Biochemist: The target is 7,8-dihydroneopterin aldolase from Albibacterium: MGKTVQVNLEDLRFYSYHGFYPEEQILGNEYFVNIKTFFDSSGLGDDQLEHTVNYEQLYSIATTAMKNPRKLLETVADEILENIKLEFQHLTRIEVSISKINPPFGGDRAQARVTIQWHKKD

The starting minibinder is: NEEEEEELKKLFKQFQKMQKEMLRAVREEEEDDDDDDGPSPFHFEFSMRDPRGARVRLIITNN

The predicted pose of the binder on its target:
């Protein structure tokens, strides 16, 4: 009987220049990225880092996507998710969430969040 | 900065080592399990926080 393995990366902080409006693209915003990855233990080989999820690679994928400004956060989240899927082909589920923290004139913290998920088809 | 980068790489290696050891242990347990009663409850969780405030978490549970 197999087990579900999760490797999750939480609260990755970036200062990035995504946004639809030029002001966002010039001033930037604080973002938090959360990534969940899922795979079954039955898919593991004896000597396989390639059959597990590498924390450094998840970090690198998120960093690269967050450095490349996009108008929509959905585009950034999709880029992260697709690159994770390409890198770790044994995954059964992926969740990527990006939160934009309120811009400077907004006062208290407010967030806009995009979450996308992928599930492997049976 | 360079100090954070070096600490991050050490944490990466530490997490990978724990991950590999735990997954190997899980595999060995599954190979020995021939019980027809179904799977035993299983839950393992390990996490570390890096110098930038992010957390990496390994969770292993029954399907």
């Amino acid at each position: 009987m197999g087990k579900t393995v999760q490797v999750n990366l939480e609260d990755l902080r970036f200062y990035s220049y995504h946004g639809f409006y030029p002001e966002e693209q010039i001033l930037g915003n604080e973002y938090f990225v959360n990534i969940k990855t899922f795979f079954d233990s039955s898919g593991l080989g004896d000597d396989q880092l390639e059959h597990t999820v590498n924390y450094e690679q998840l970090y690198s994928i998120a960093t690269t996507a967050m450095k490349n400004p996009r108008k929509l956060l959905e585009t950034v989240a999709d880029e992260i998710l697709e690159n994770i899927k390409l890198e770790f082909q044994h995954l059964t589920r992926i969740e990527v969430s990006i939160s934009k923290i309120n811009p400077p004139f907004g006062g208290d913290r407010a967030q806009a969040r995009v979450t996308i998920q992928w599930h492997k088809k049976d | 900065n360079e100090e954070e980068e070096e600490e991050l790489k050490k944490l990466f290696k530490q997490f990978q080592k724990m991950q590999k050891e735990m997954l190997r242990a899980v595999r060995e347990e599954e190979e020995d399990d021939d019980d027809d009663d179904g799977p035993s409850p299983f839950h393992f969780e390990f996490s570390m926080r890096d110098p930038r405030g992010a957390r990496v978490r390994l969770i292993i549970t029954n399907n």

Structural biologist: All structures and outcomes here are computed predictions, not laboratory measurements.

Biochemist: What does E to D at binder position 30, in the helix, do?

Structural biologist: The ranking is essentially unchanged, so E30 stays. The shorter aspartate keeps the salt bridge to target K3 but loses hydrogen bonds to that residue's backbone and target S41, which seem dispensable.

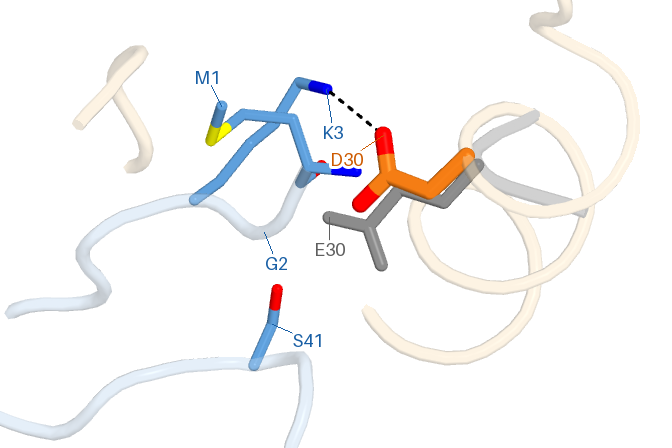
E to D at position 30 near target K3 and S41, with the old side chain gray, the new one orange and target residues blue. In every panel, a dashed line is a polar contact in that particular model; the discussion ignores those that don't recur across predictions.

Biochemist: And Q to G at position 19, in the same helix?

Structural biologist: The modelled interaction gets weaker, so Q19 stays. Glutamine hydrogen-bonds to target T52 and the backbone of target V53, while glycine makes no lasting contact. Glycine may also destabilize the helix.

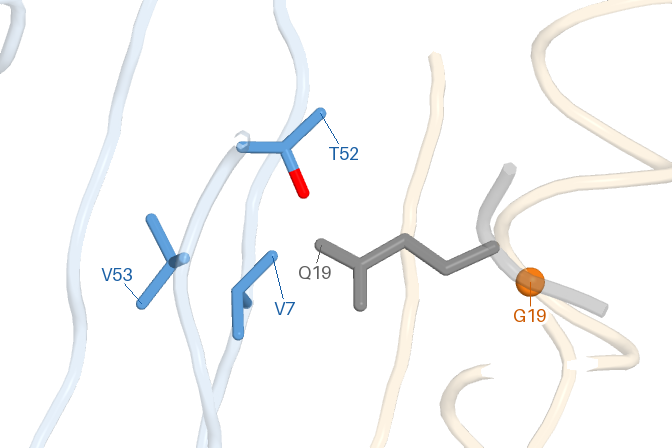
Q to G at position 19, with target V7, T52 and V53.

Biochemist: What about F to M at position 15?

Structural biologist: It ranks higher and becomes the running best. Phenylalanine lies against target V7 and Y55; methionine keeps only Y55. However, binder F12 now reaches target L9, and binder Q16 bonds to the backbone of target V53 and Y55. Although other contacts lapse, flexible methionine may let the helix settle better.

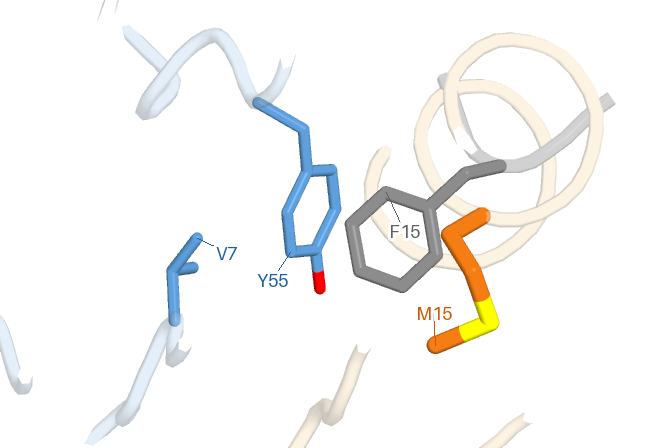
F to M at position 15, with target V7 and Y55.

Biochemist: One helical turn back, how does F to M at position 12 fare?

Structural biologist: It ranks far lower and is dropped. The ring touches target L9, Y55, E56 and Y59, whereas methionine reaches only Y55 and E56. Binder Q16's bonds to the target backbone also vanish, suggesting the ring helps seat this helix.

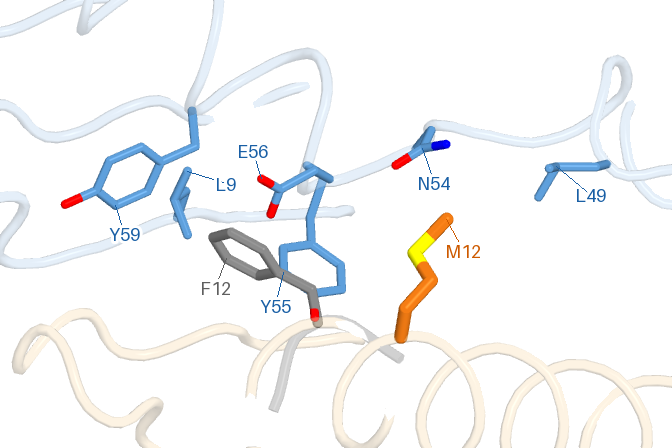
F to M at position 12, with target L9, Y55, E56 and Y59.

Biochemist: Suppose Q to N at position 16 comes with N to Q at position 63.

Structural biologist: The pair is computed to be favorable and joins M15 in the running best. Binder N16 gives up bonds to target T52 and V53, keeps the backbone bond to Y55, nestles against N54 and Y55, and hydrogen-bonds to N54. At the binder's tail, Q63 loses asparagine's contacts with target G2, K3 and T4. The snug fit of N16 could explain the gain, but neither replacement is tested alone.

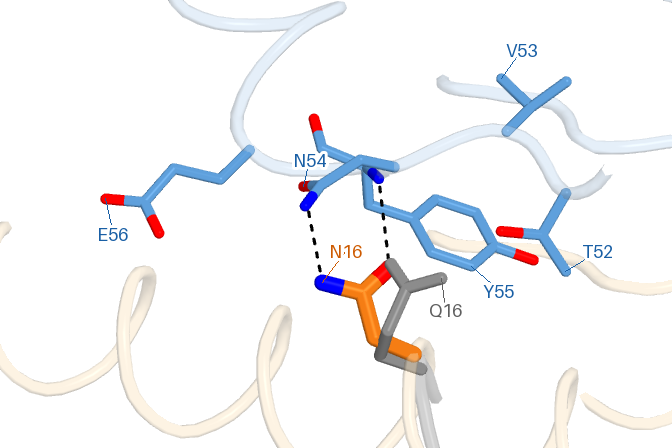
Q to N at position 16, with target T52, V53, N54 and Y55.

Biochemist: What happens with I to M at position 60, in the binder's second strand?

Structural biologist: The modelled interaction gets much weaker, so I60 stays. Isoleucine rests against target K3 and V5, methionine against V5 alone. Isoleucine's branched shape suits strands and probably helps hold this one against the target.

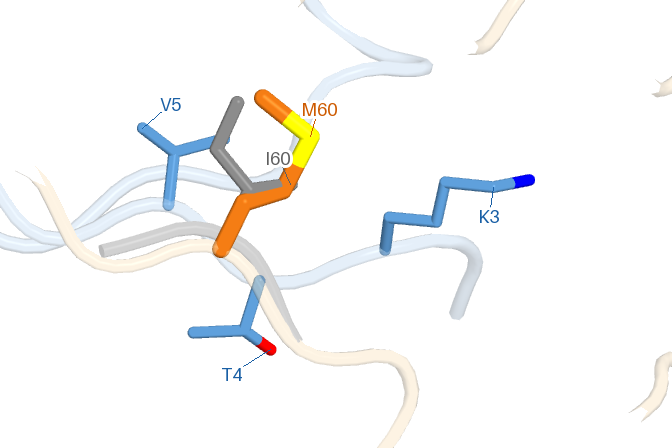
I to M at position 60, with target K3, T4 and V5.

Biochemist: How about K to R at position 9 with R to K at position 27, both in the helix?

Structural biologist: The ranking holds level, and neither is kept. Binder R9 turns a glancing contact with target E56 into a salt bridge. Binder K27 leans on target L44 and G45, losing arginine's salt bridge to D46 and backbone bonds to G45 and D46. Gain and loss may cancel.

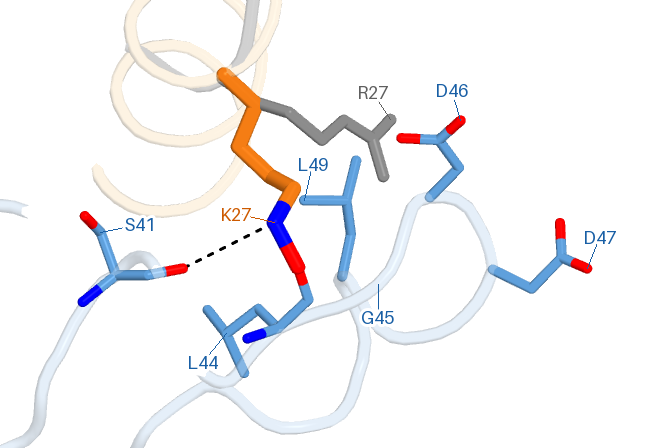
R to K at position 27, with target L44, G45 and D46.

Biochemist: And F to A at position 42, in a binder loop?

Structural biologist: That is computed to be unfavorable, so F42 remains. The ring lies against target K3, which alanine cannot reach, and binder E30 loses its salt bridge to that lysine. The ring may hold the lysine's long chain in place.

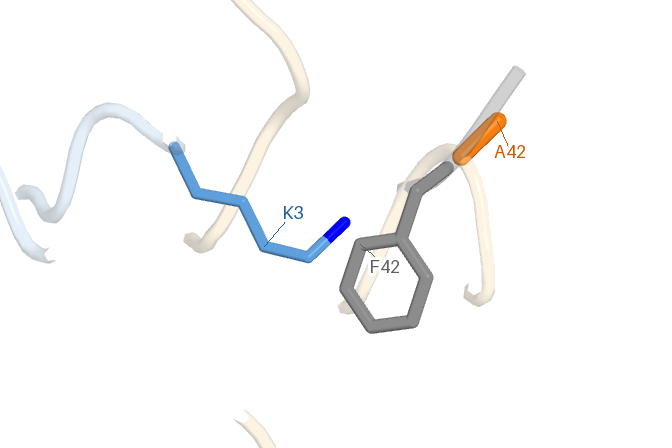
F to A at position 42, with target K3.

Biochemist: Back in the helix, what does M to Q at position 15 give?

Structural biologist: A far lower ranking, so M15 stays. Both residues touch target Y55, though binder V56 loses target L9. Contacts alone hardly explain so large a drop; a polar amide probably suits this greasy spot less than methionine or phenylalanine does.

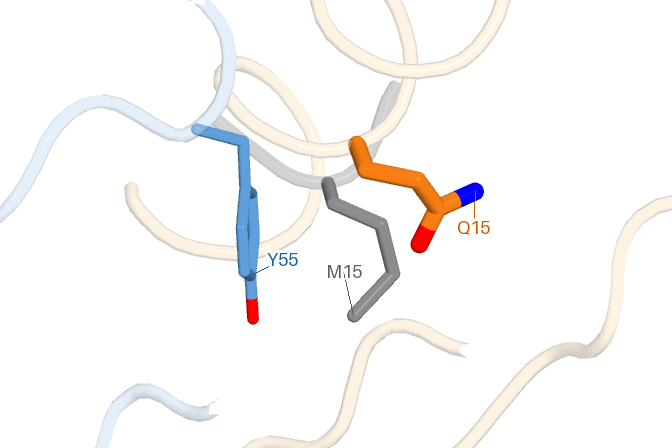
M to Q at position 15, with target Y55.

Biochemist: What of F to Y at position 42 with A to V at position 54?

Structural biologist: The modelled interaction is about the same, and neither carries forward. Tyrosine preserves the ring contact with target K3. In the binder's second strand, valine touches target L12 as alanine does.

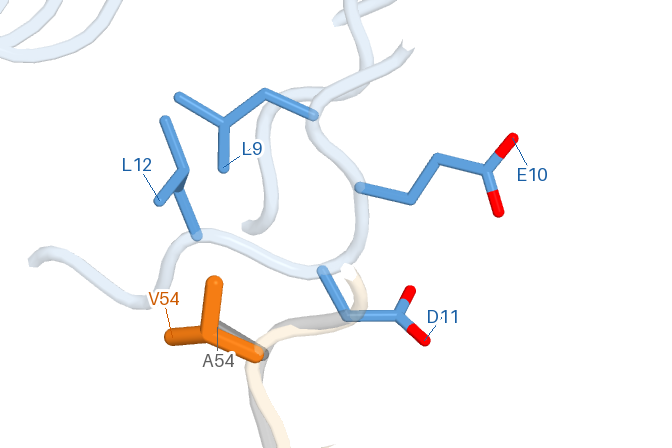
A to V at position 54, with target L9 and L12.

Biochemist: And F to M at position 12 together with R to K at position 27?

Structural biologist: The trial ranks about even, leaving the running best unchanged. Binder K27 only grazes target L44, G45 and D46, losing arginine's bonds. Binder M12 covers target Y55, E56 and Y59 like phenylalanine, and adds L9. So methionine's earlier cost seems to depend on context, perhaps on the neighboring binder N16, though other positions differ too.

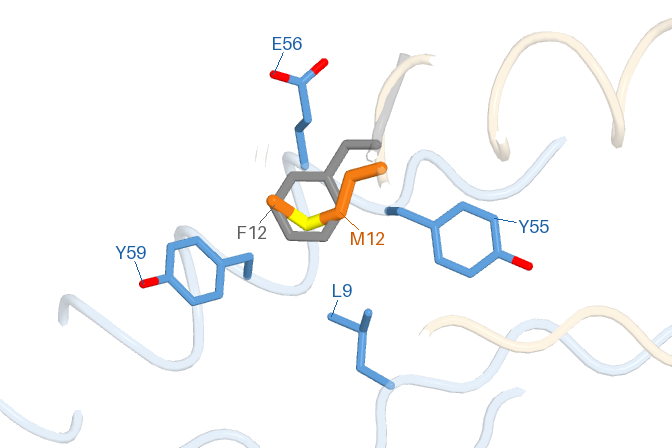
F to M at position 12, with target L9, Y55, E56 and Y59.

Biochemist: How does R to K at position 24 with A to E at position 54 turn out?

Structural biologist: It is computed to be strongly unfavorable and is discarded. Binder K24, in the helix, loses only a faint touch on target L49. Binder E54 trades contact with target L12 for a position near negatively charged D11. The binder shifts, and its R55 loses backbone pairing with target E10. Repulsion is the likely cause, though the replacements are not separated.

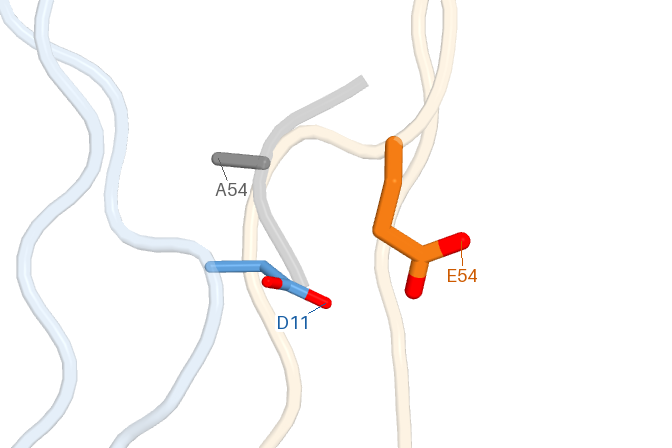
A to E at position 54 near target D11, with the old binder laid onto the new pose.

Biochemist: What about F to V at position 42?

Structural biologist: It ranks lower, so F42 stays. Valine merely brushes target K3, and binder E30's salt bridge disappears, as with alanine. A small hydrophobic side chain apparently cannot stand in for a ring.

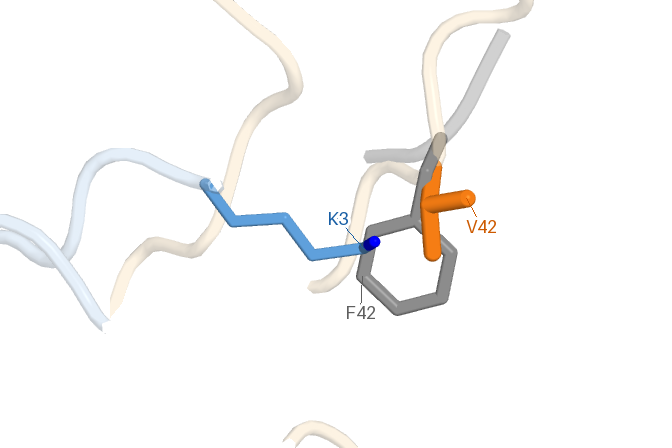
F to V at position 42, with target K3.

Biochemist: And R to Y at binder position 55, in the second strand?

Structural biologist: It is computed to be neutral and is not adopted. Arginine's salt bridge and side-chain contact with target E10 go, but the backbone pairing survives, and binder R57 now lies against E10. The backbone seems to matter more here.

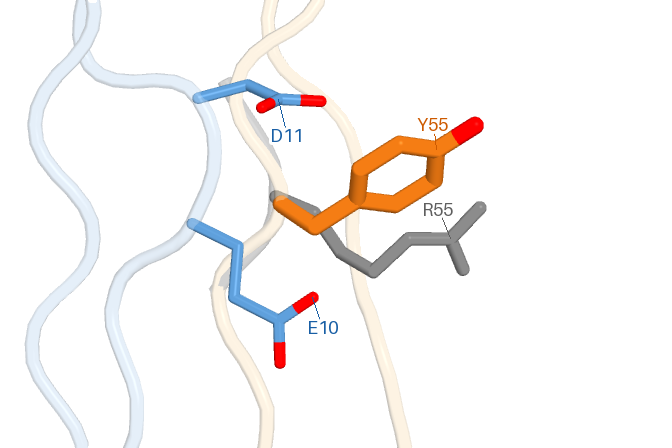
R to Y at position 55, with target E10 and D11.

Biochemist: Next door, what does V to L at position 56 do?

Structural biologist: The ranking hardly moves, so V56 stays. Both side chains sit against target L9 and Y55, so this hydrophobic patch appears to accept either size.

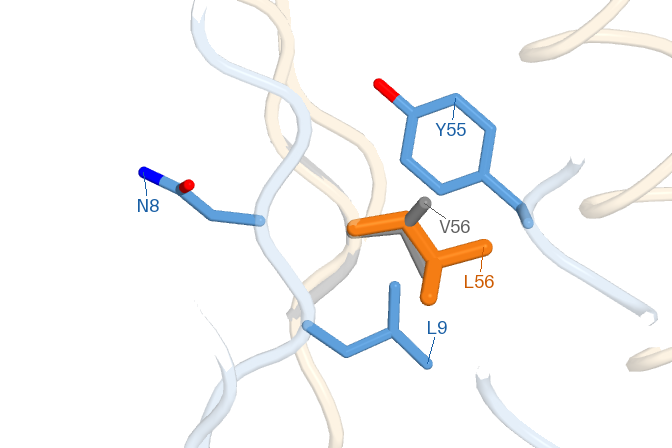
V to L at position 56, with target L9 and Y55.

Biochemist: What if A to V at position 54 accompanies V to L at position 56?

Structural biologist: The modelled interaction stays comparable, and the running best stands. Binder V54 still meets target L12, and binder L56 meets target L9 and Y55. The extra bulk finds no new partners.

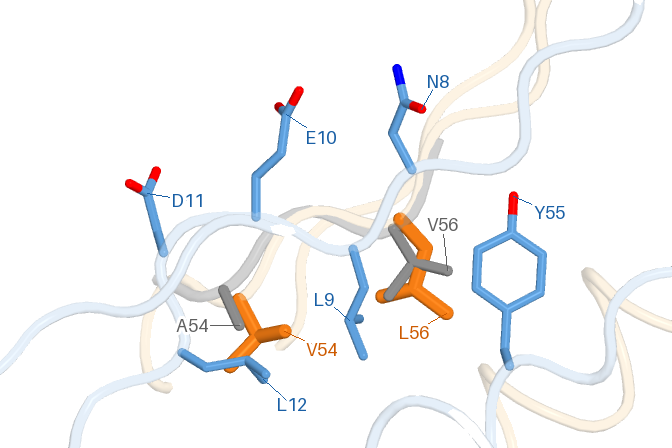
A to V at position 54 and V to L at position 56, with target L9, L12 and Y55.

Biochemist: And K to A at position 20 with A to V at position 54?

Structural biologist: There is no appreciable change in rank, so neither is kept. Position 20, in the binder's helix, makes no persistent target contact with either residue, and binder V54 again preserves contact with target L12.

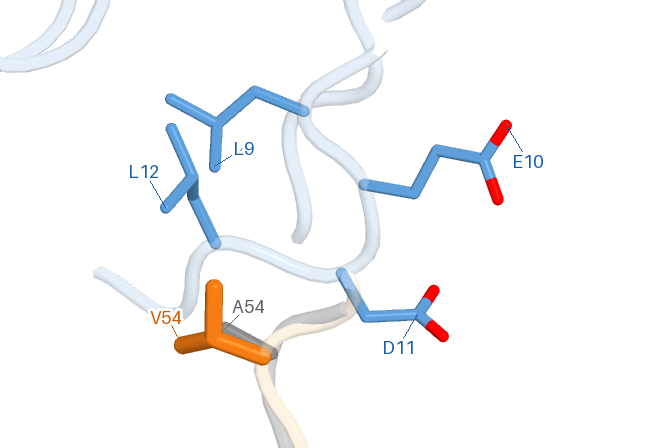
A to V at position 54, with target L9 and L12.

Biochemist: Which design is best overall?

Structural biologist: The one carrying M15, N16 and Q63, which ranks far higher than the start and has a confidently predicted interface: NEEEEEELKKLFKQMNKMQKEMLRAVREEEEDDDDDDGPSPFHFEFSMRDPRGARVRLIITNQ

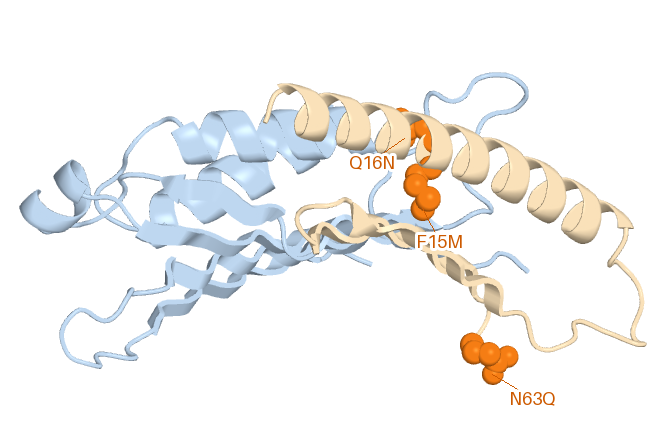
The final complex, with the target pale blue, the binder pale orange and side chains that differ from the start as orange spheres.

Biochemist: What does this target want from a binder?

Structural biologist: The predictions favor a strand and a helix working together. Binder positions 55, 57, 59 and 61 pair through their backbones with target E10, N8, Q6 and T4. Along that strand, isoleucine suits position 60, valine or leucine suits 56, and alanine or valine suits 54.

On the helix, they favor hydrophobic residues around target Y55: methionine at binder position 15 and phenylalanine as the more dependable choice at 12. Hydrogen-bonding amides fit at 16 and 19, and loop position 42 prefers an aromatic ring against target K3.

They disfavor glutamine at binder position 15, glycine at 19, small residues at 42, methionine at 60 and, probably, negative charge at 54 beside target D11.